The target is a HIG1 domain-containing protein from Methylobacteriaceae.

Target sequence: MSKFTYGAASFAGGVLLMLYVAQLAHKATKLGHSISHFMITDNWQITVAAAVMMIAGYQIMMKAKKEA

Starting nanobody, numbered sequentially along the chain: QVQLQESGGGLVQPGGSLRLSCAASGFTNAKWYMGWFRQAPGKEREFVAASSSGSGYTNYADSVKGRFTISTDNAKNTVYLQMNSLNSGDTAVYYCAALVLRPPSPFFYEYPDYWGQGTQVTVSS

Folding the sequences together gives this model.
Amino acid sequence: MSKFTYGAASFAGGVLLMLYVAQLAHKATKLGHSISHFMITDNWQITVAAAVMMIAGYQIMMKAKKEA
Amino acid sequence: QVQLQESGGGLVQPGGSLRLSCAASGFTNAKWYMGWFRQAPGKEREFVAASSSGSGYTNYADSVKGRFTISTDNAKNTVYLQMNSLNSGDTAVYYCAALVLRPPSPFFYEYPDYWGQGTQVTVSS
Repeated sequence: MSKFTYGAASFAGGVLLMLYVAQLAHKATKLGHSISHFMITDNWQITVAAAVMMIAGYQIMMKAKKEA
Repeated sequence: QVQLQESGGGLVQPGGSLRLSCAASGFTNAKWYMGWFRQAPGKEREFVAASSSGSGYTNYADSVKGRFTISTDNAKNTVYLQMNSLNSGDTAVYYCAALVLRPPSPFFYEYPDYWGQGTQVTVSS
């Protein structure tokens, strides 16, 4: 019950955070900066956190479905 | 309140040099991304150079590579554009612009955060 909900919340939160950092990267490209430099080199902490939340959330959701 | 102020523009002979400055006021302890742009009469605004506060990232338009050098002084929140070997094609109003990153917030500003008013550079014989 709550395992699936926690997994779904983690996945959705990760997606929202990834969209946030991508939107910042897009604004930075308007100033002549690289998306990859922005997301991977300069702000990797946010990007990695978002990816981990998405991956962990998906895995929790799939495990919860299997156990039900 | 954050403001950008360009300076260092002027009249220069072909082959000469100028150093433009873009000083930011009103923000501290913020990560920023800056760019220089220029617009000649009757032409669209074009990208010139970019730099960031937290890294050695620089990017230059092909038309200015090897002649222009961008640098930053994070302690002064100032970006410099050293322009060498100037020619008549470099005549334009030069603008600086910045995106300032702040700690995470539920509210997000959509547009480039700040633009300067511009400084005229004129290259004439």

All structures and effects described here come from computation, and none has been measured in an experiment.

What happens if the binder takes Y to D at position 33 and F to S at position 108? Y33, in CDR1, rests against the target's H33, F38 and D42 and hydrogen-bonds to D42 and N43, while F108, in CDR3, lies against the target's Y20. The pair is predicted to be severely damaging, and the complex can no longer be modelled reliably. Two aromatic rings go at once and a negative charge may land near D42, but neither mutation can be blamed alone.

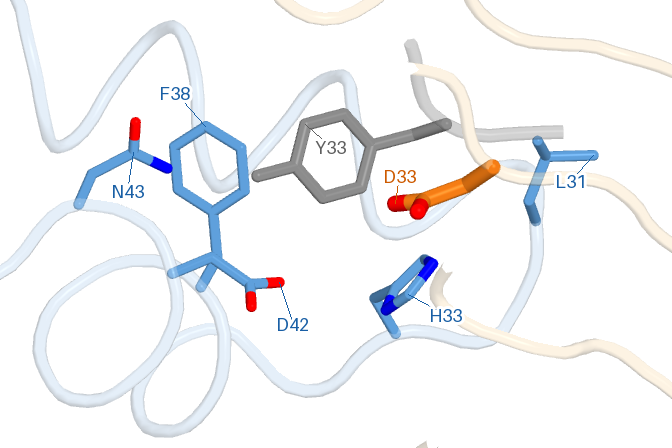
Y33D beside the target's L31, H33, F38, D42 and N43, with the old side chain in gray, the new one in orange and target residues in blue. Each close-up shows one of several predicted models, with close polar atoms joined by dashes; the text follows the consensus of the predictions, so the two can differ.

What about F to Y at position 108, which adds a hydroxyl to the ring touching the target's Y20? This is predicted to be tolerated, with no real gain, so the baseline stays. The tyrosine makes no lasting contact with the target, which suggests that this ring contributes little in the starting design.

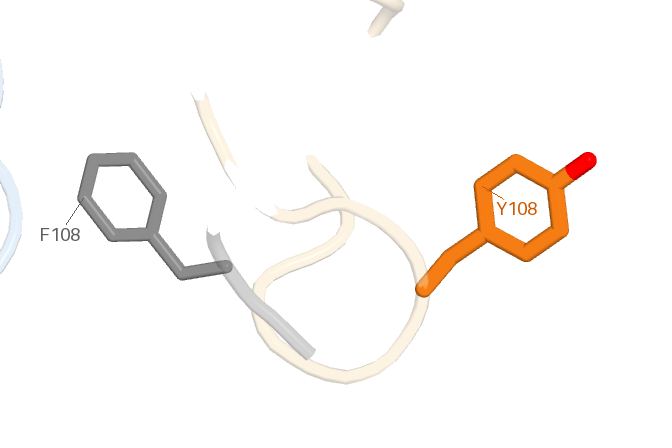
F108Y, with the old binder laid onto the new pose and no target residue near enough to draw.

How does Y to W at position 33 fare, enlarging the ring that meets the target's H33, F38, D42 and N43? It is predicted to be tolerated, leaving the baseline unchanged. Tryptophan touches all four residues and hydrogen-bonds to D42, though not to N43. Elsewhere in the binder, S55 gains a hydrogen bond to D42, K31 loses one to N43, and L101 leaves F38. Tryptophan probably works because it too combines a broad ring with a hydrogen-bond donor.

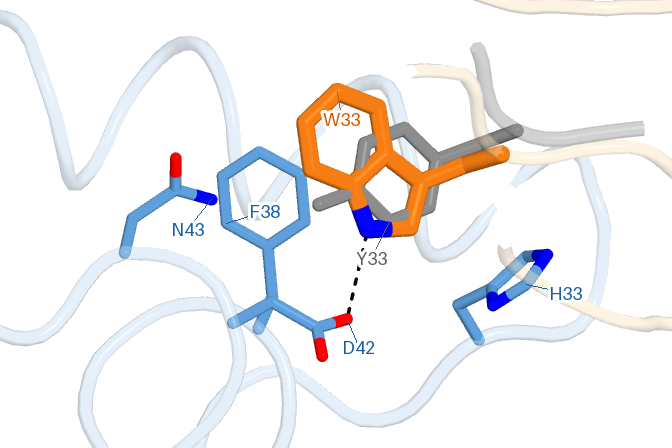
Y33W with the target's H33, F38, D42 and N43.

And Y to S at position 33, which keeps a hydroxyl but removes the ring from the same patch? The prediction is that this is severely damaging, and no dependable binding arrangement emerges. Serine is probably too short either to cover the target's H33 and F38 or to reach D42 and N43.

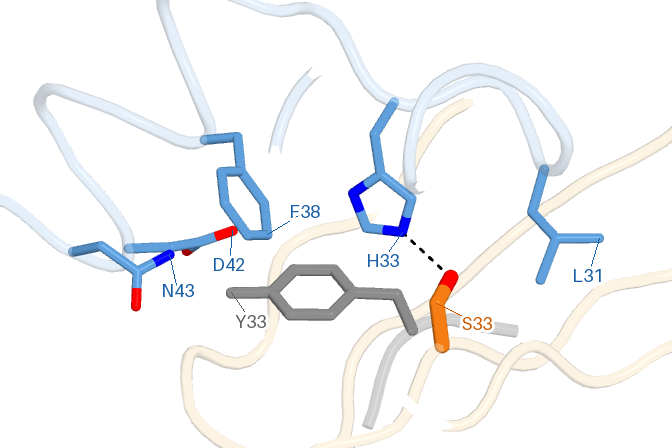
Y33S with the target's L31, H33, F38, D42 and N43.

What comes of M to F at position 34 together with E to L at position 110? The binder's M34, in CDR1, hydrogen-bonds through its backbone to the target's H33, and E110, in CDR3, only grazes K27. The combination is predicted to be advantageous and becomes the baseline. F34 keeps the backbone bond, L110 finds no consistent partner, and the binder's S51 loses its backbone bond to H33. These contacts do not explain the gain or show which mutation supplies it.

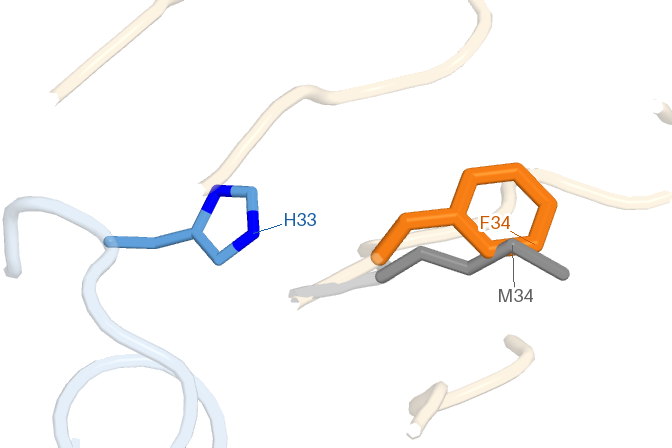
M34F next to the target's H33.

Does S to T at position 51 make a difference? This CDR2 serine now only brushes the target's H33. The mutation is predicted to be tolerated and is not carried forward. Threonine restores the backbone hydrogen bond to H33, but with no overall benefit, so that bond seems to be optional.

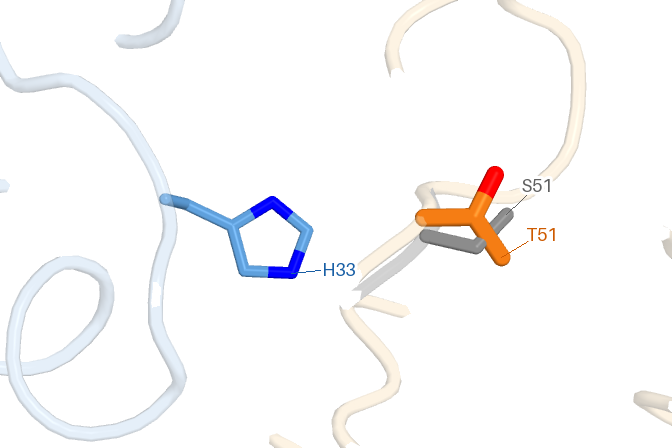
S51T next to the target's H33.

What does F to V at position 34 do to a residue whose link to the target's H33 runs through its backbone? It too is predicted to be tolerated, and the baseline keeps F34. Valine holds the same bond, while the binder's S51 regains its bond to H33 and F108 touches Y20. Methionine, phenylalanine and valine all make this contact, as one would expect when the main chain does the work.

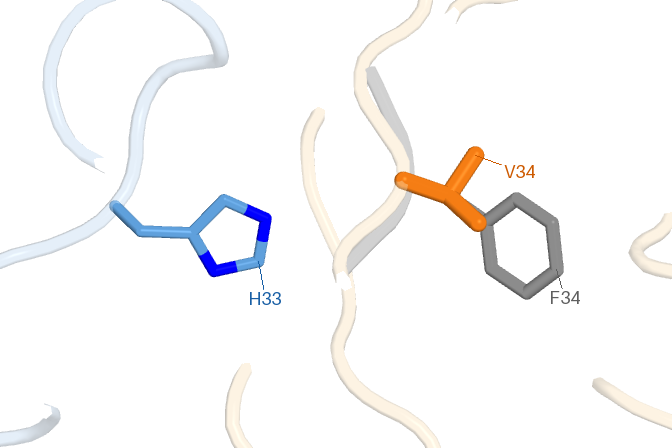
F34V next to the target's H33.

How about S to M at position 52, a CDR2 residue in glancing contact with the target's H33 and D42? This trial is predicted to be damaging. Methionine settles against D42 and the binder's S51 bonds to H33, but three other binder contacts disappear: S55's hydrogen bond to H37, Y57's contact with S34 and Y111's with L24. A long nonpolar chain is a poor partner for a carboxylate, and its bulk may nudge neighbouring loops out of place.

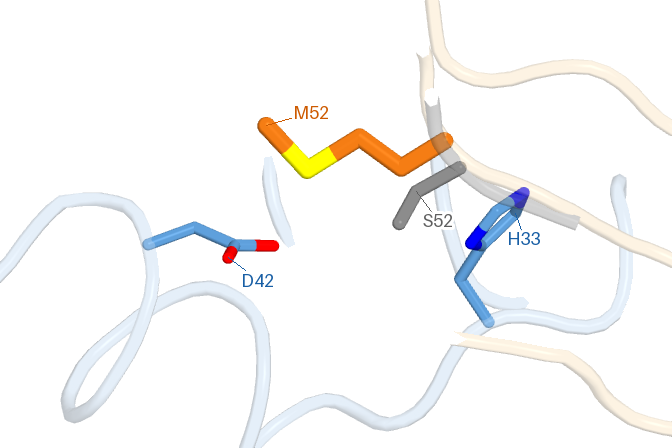
S52M with the target's H33 and D42.

What if F to M at position 34 is paired with A to P at position 50? The binder's F34 makes its backbone bond to H33, and A50, in CDR2, sits against the target's loop residues G32 and H33. Together they are predicted to be severely damaging, leaving no trustworthy model of the complex. Since the starting design accommodates M34, proline is the likelier culprit, perhaps by distorting the strand beneath that loop, though it is not tested alone.

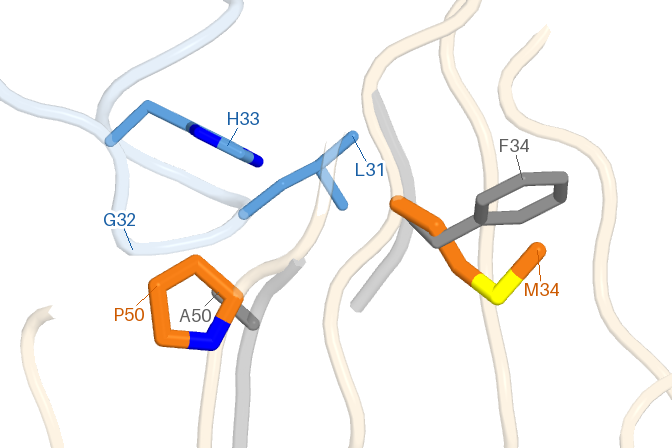
A50P and F34M with the target's L31, G32 and H33.

What is the effect of Y to L at position 33 with A to V at position 50? Both of these binder residues touch the target's H33, with Y33 also reaching F38, D42 and N43, and A50 reaching G32. This pair is also predicted to be severely damaging, and the binder cannot be placed with any certainty. Leucine lacks tyrosine's hydrogen-bonding group and valine may crowd the target's loop, so either or both could be responsible.

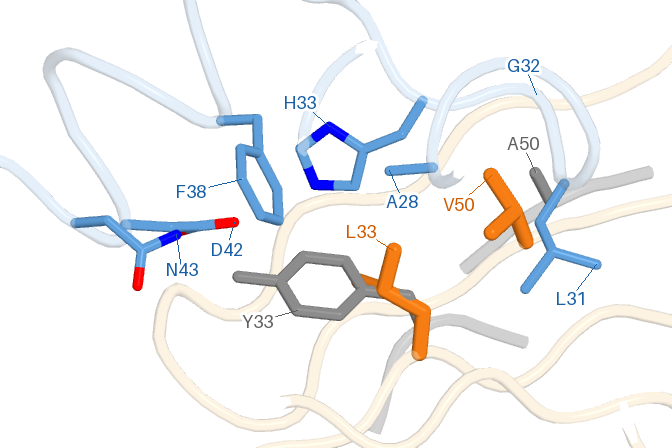
Y33L and A50V with the target's A28, L31, G32, H33, F38, D42 and N43.

How does the design respond to Y to P at position 111? In the baseline, this CDR3 tyrosine leans on the target's Y20 and L24 and makes a backbone hydrogen bond to K27. The mutation is predicted to be advantageous and joins the baseline. Proline keeps the L24 contact and the K27 bond, and the binder's neighbouring L110 now nestles against Y20, Q23 and L24. The smaller, stiffer residue probably makes room for the leucine and helps hold it against the target's helix.

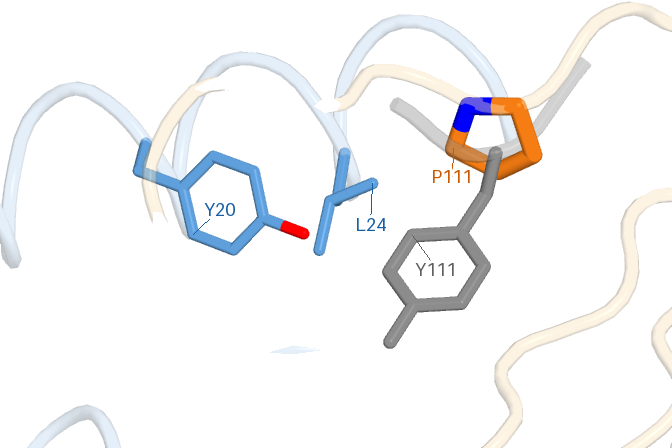
Y111P with the target's Y20 and L24.

What follows from Y to L at position 109, where CDR3 makes a backbone hydrogen bond to the target's Y20? The swap is predicted to be tolerated, and the baseline stands. Leucine makes the same bond, so the aromatic side chain appears dispensable here.

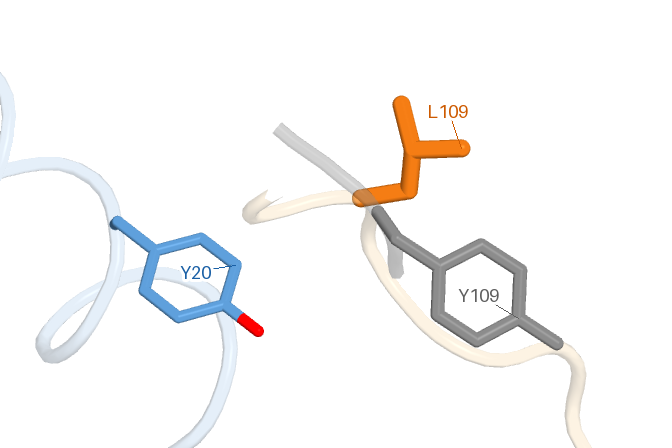
Y109L next to the target's Y20.

And F to M at position 34 alongside L to G at position 110? The binder's F34 bonds to H33 through its backbone, and L110 covers the target's Y20, Q23 and L24. The result is predicted to be damaging. M34 keeps the backbone bond and S51 regains its own, but G110 has no stable contact, and the salt bridge from the binder's D113 to K27 is lost. Glycine likely removes useful packing and loosens CDR3, although a contribution from M34 cannot be excluded.

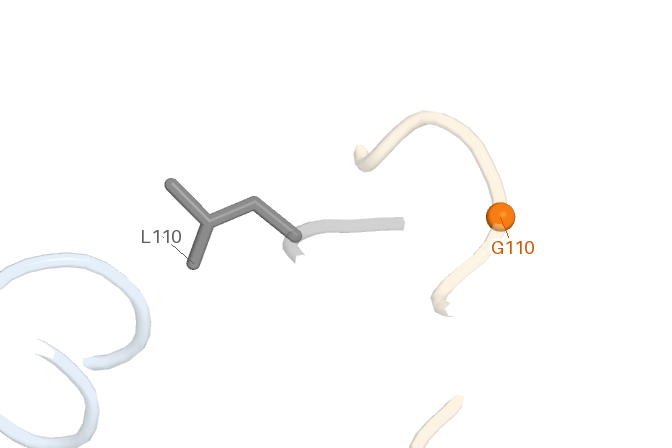
L110G, with the old binder laid onto the new pose and no target residue within drawing range.

What does P to R at position 104 change, at a CDR3 site with no regular contact with the target? It is predicted to be advantageous and is carried into the baseline. Arginine makes no persistent contact either, so the contacts offer no explanation. An indirect effect on the loop's shape is possible.

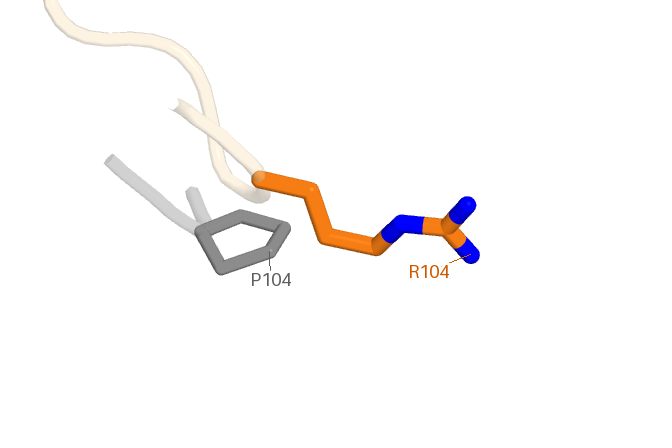
P104R, with no target residue close enough to show.

How do Y to I at position 33 and Y to L at position 109 fare together? The binder's Y33 spans H33, F38, D42 and N43, and Y109 has its backbone bond to Y20. The two are predicted to be severely damaging. I33 still touches H33 and F38 but loses D42 and N43, and L109 only skims Y20. The binder's F47 leaves L31 and F108 leaves L17 and Y20, while S51 and S55 gain bonds to H33 and D42. Leucine at 109 was tolerated on an earlier baseline, which points to isoleucine as the main cause.

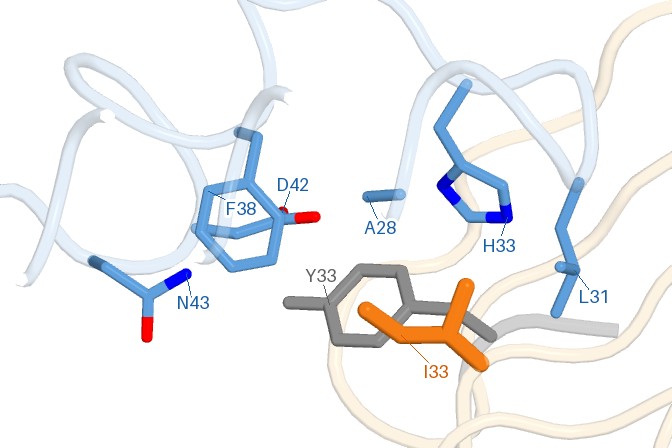
Y33I with the target's A28, L31, H33, F38, D42 and N43.

What about Y to P at position 33, replacing the side chain that bridges the target's H33 and F38 to D42 and N43? This is predicted to be severely damaging. Proline touches A28, H33 and F38 but cannot donate hydrogen bonds, and the binder's F47 and Y57 lose contact with L31 and S34, respectively. New bonds from its S51 to H33, and from S52 and S55 to D42, do not compensate. Nonpolar contact alone seems insufficient at this position.

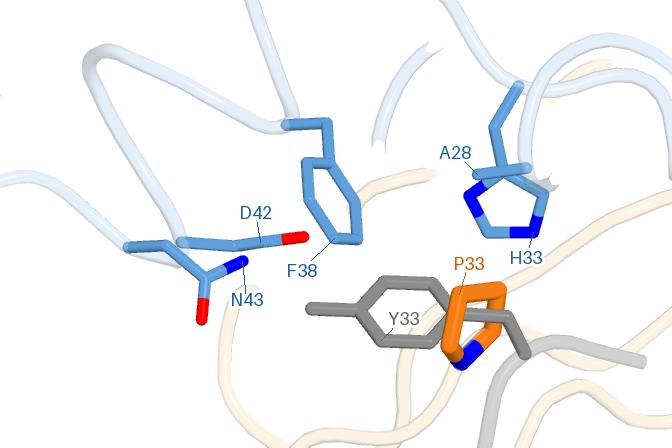
Y33P with the target's A28, H33, F38, D42 and N43.

The best design overall carries M34F, P104R, E110L and Y111P. It is predicted to be far better than the starting nanobody, though its modelled interface is only moderately confident.

Final sequence: QVQLQESGGGLVQPGGSLRLSCAASGFTNAKWYFGWFRQAPGKEREFVAASSSGSGYTNYADSVKGRFTISTDNAKNTVYLQMNSLNSGDTAVYYCAALVLRPRSPFFYLPPDYWGQGTQVTVSS

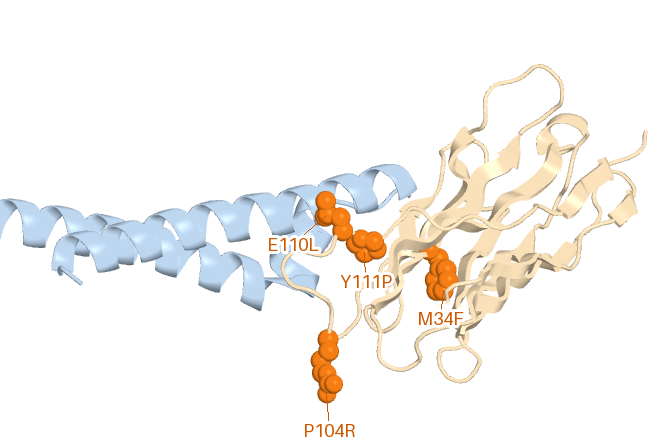
The whole final complex, with the target in pale blue, the binder in pale orange and the side chains that differ from the start as orange spheres.

For this target, the predictions favor above all a large aromatic hydrogen-bond donor at binder position 33, either tyrosine or tryptophan, covering the target's H33 and F38 while bonding to D42. Every design with a smaller or aliphatic residue there fares much worse. Nearby, the binder's K31 bonds to D42 and N43, its F37 and F47 cover L31, and its A50, Y57 and N59 hold the target's G32 to S34 loop. Positions 50 and 52 look best kept small, though the evidence at 50 comes only from paired mutations.

Along the target's helix from L16 to A28, the predictions favor a nonpolar CDR3 surface made of L99, L101, F108 and L110, with proline at 111 and D113 pairing with the target's K27. Glycine at 110 looks worth avoiding. Binder positions 34 and 109 make their contacts through the backbone and accept more than one hydrophobic side chain, and arginine is favored over proline at 104 for reasons the contacts do not reveal.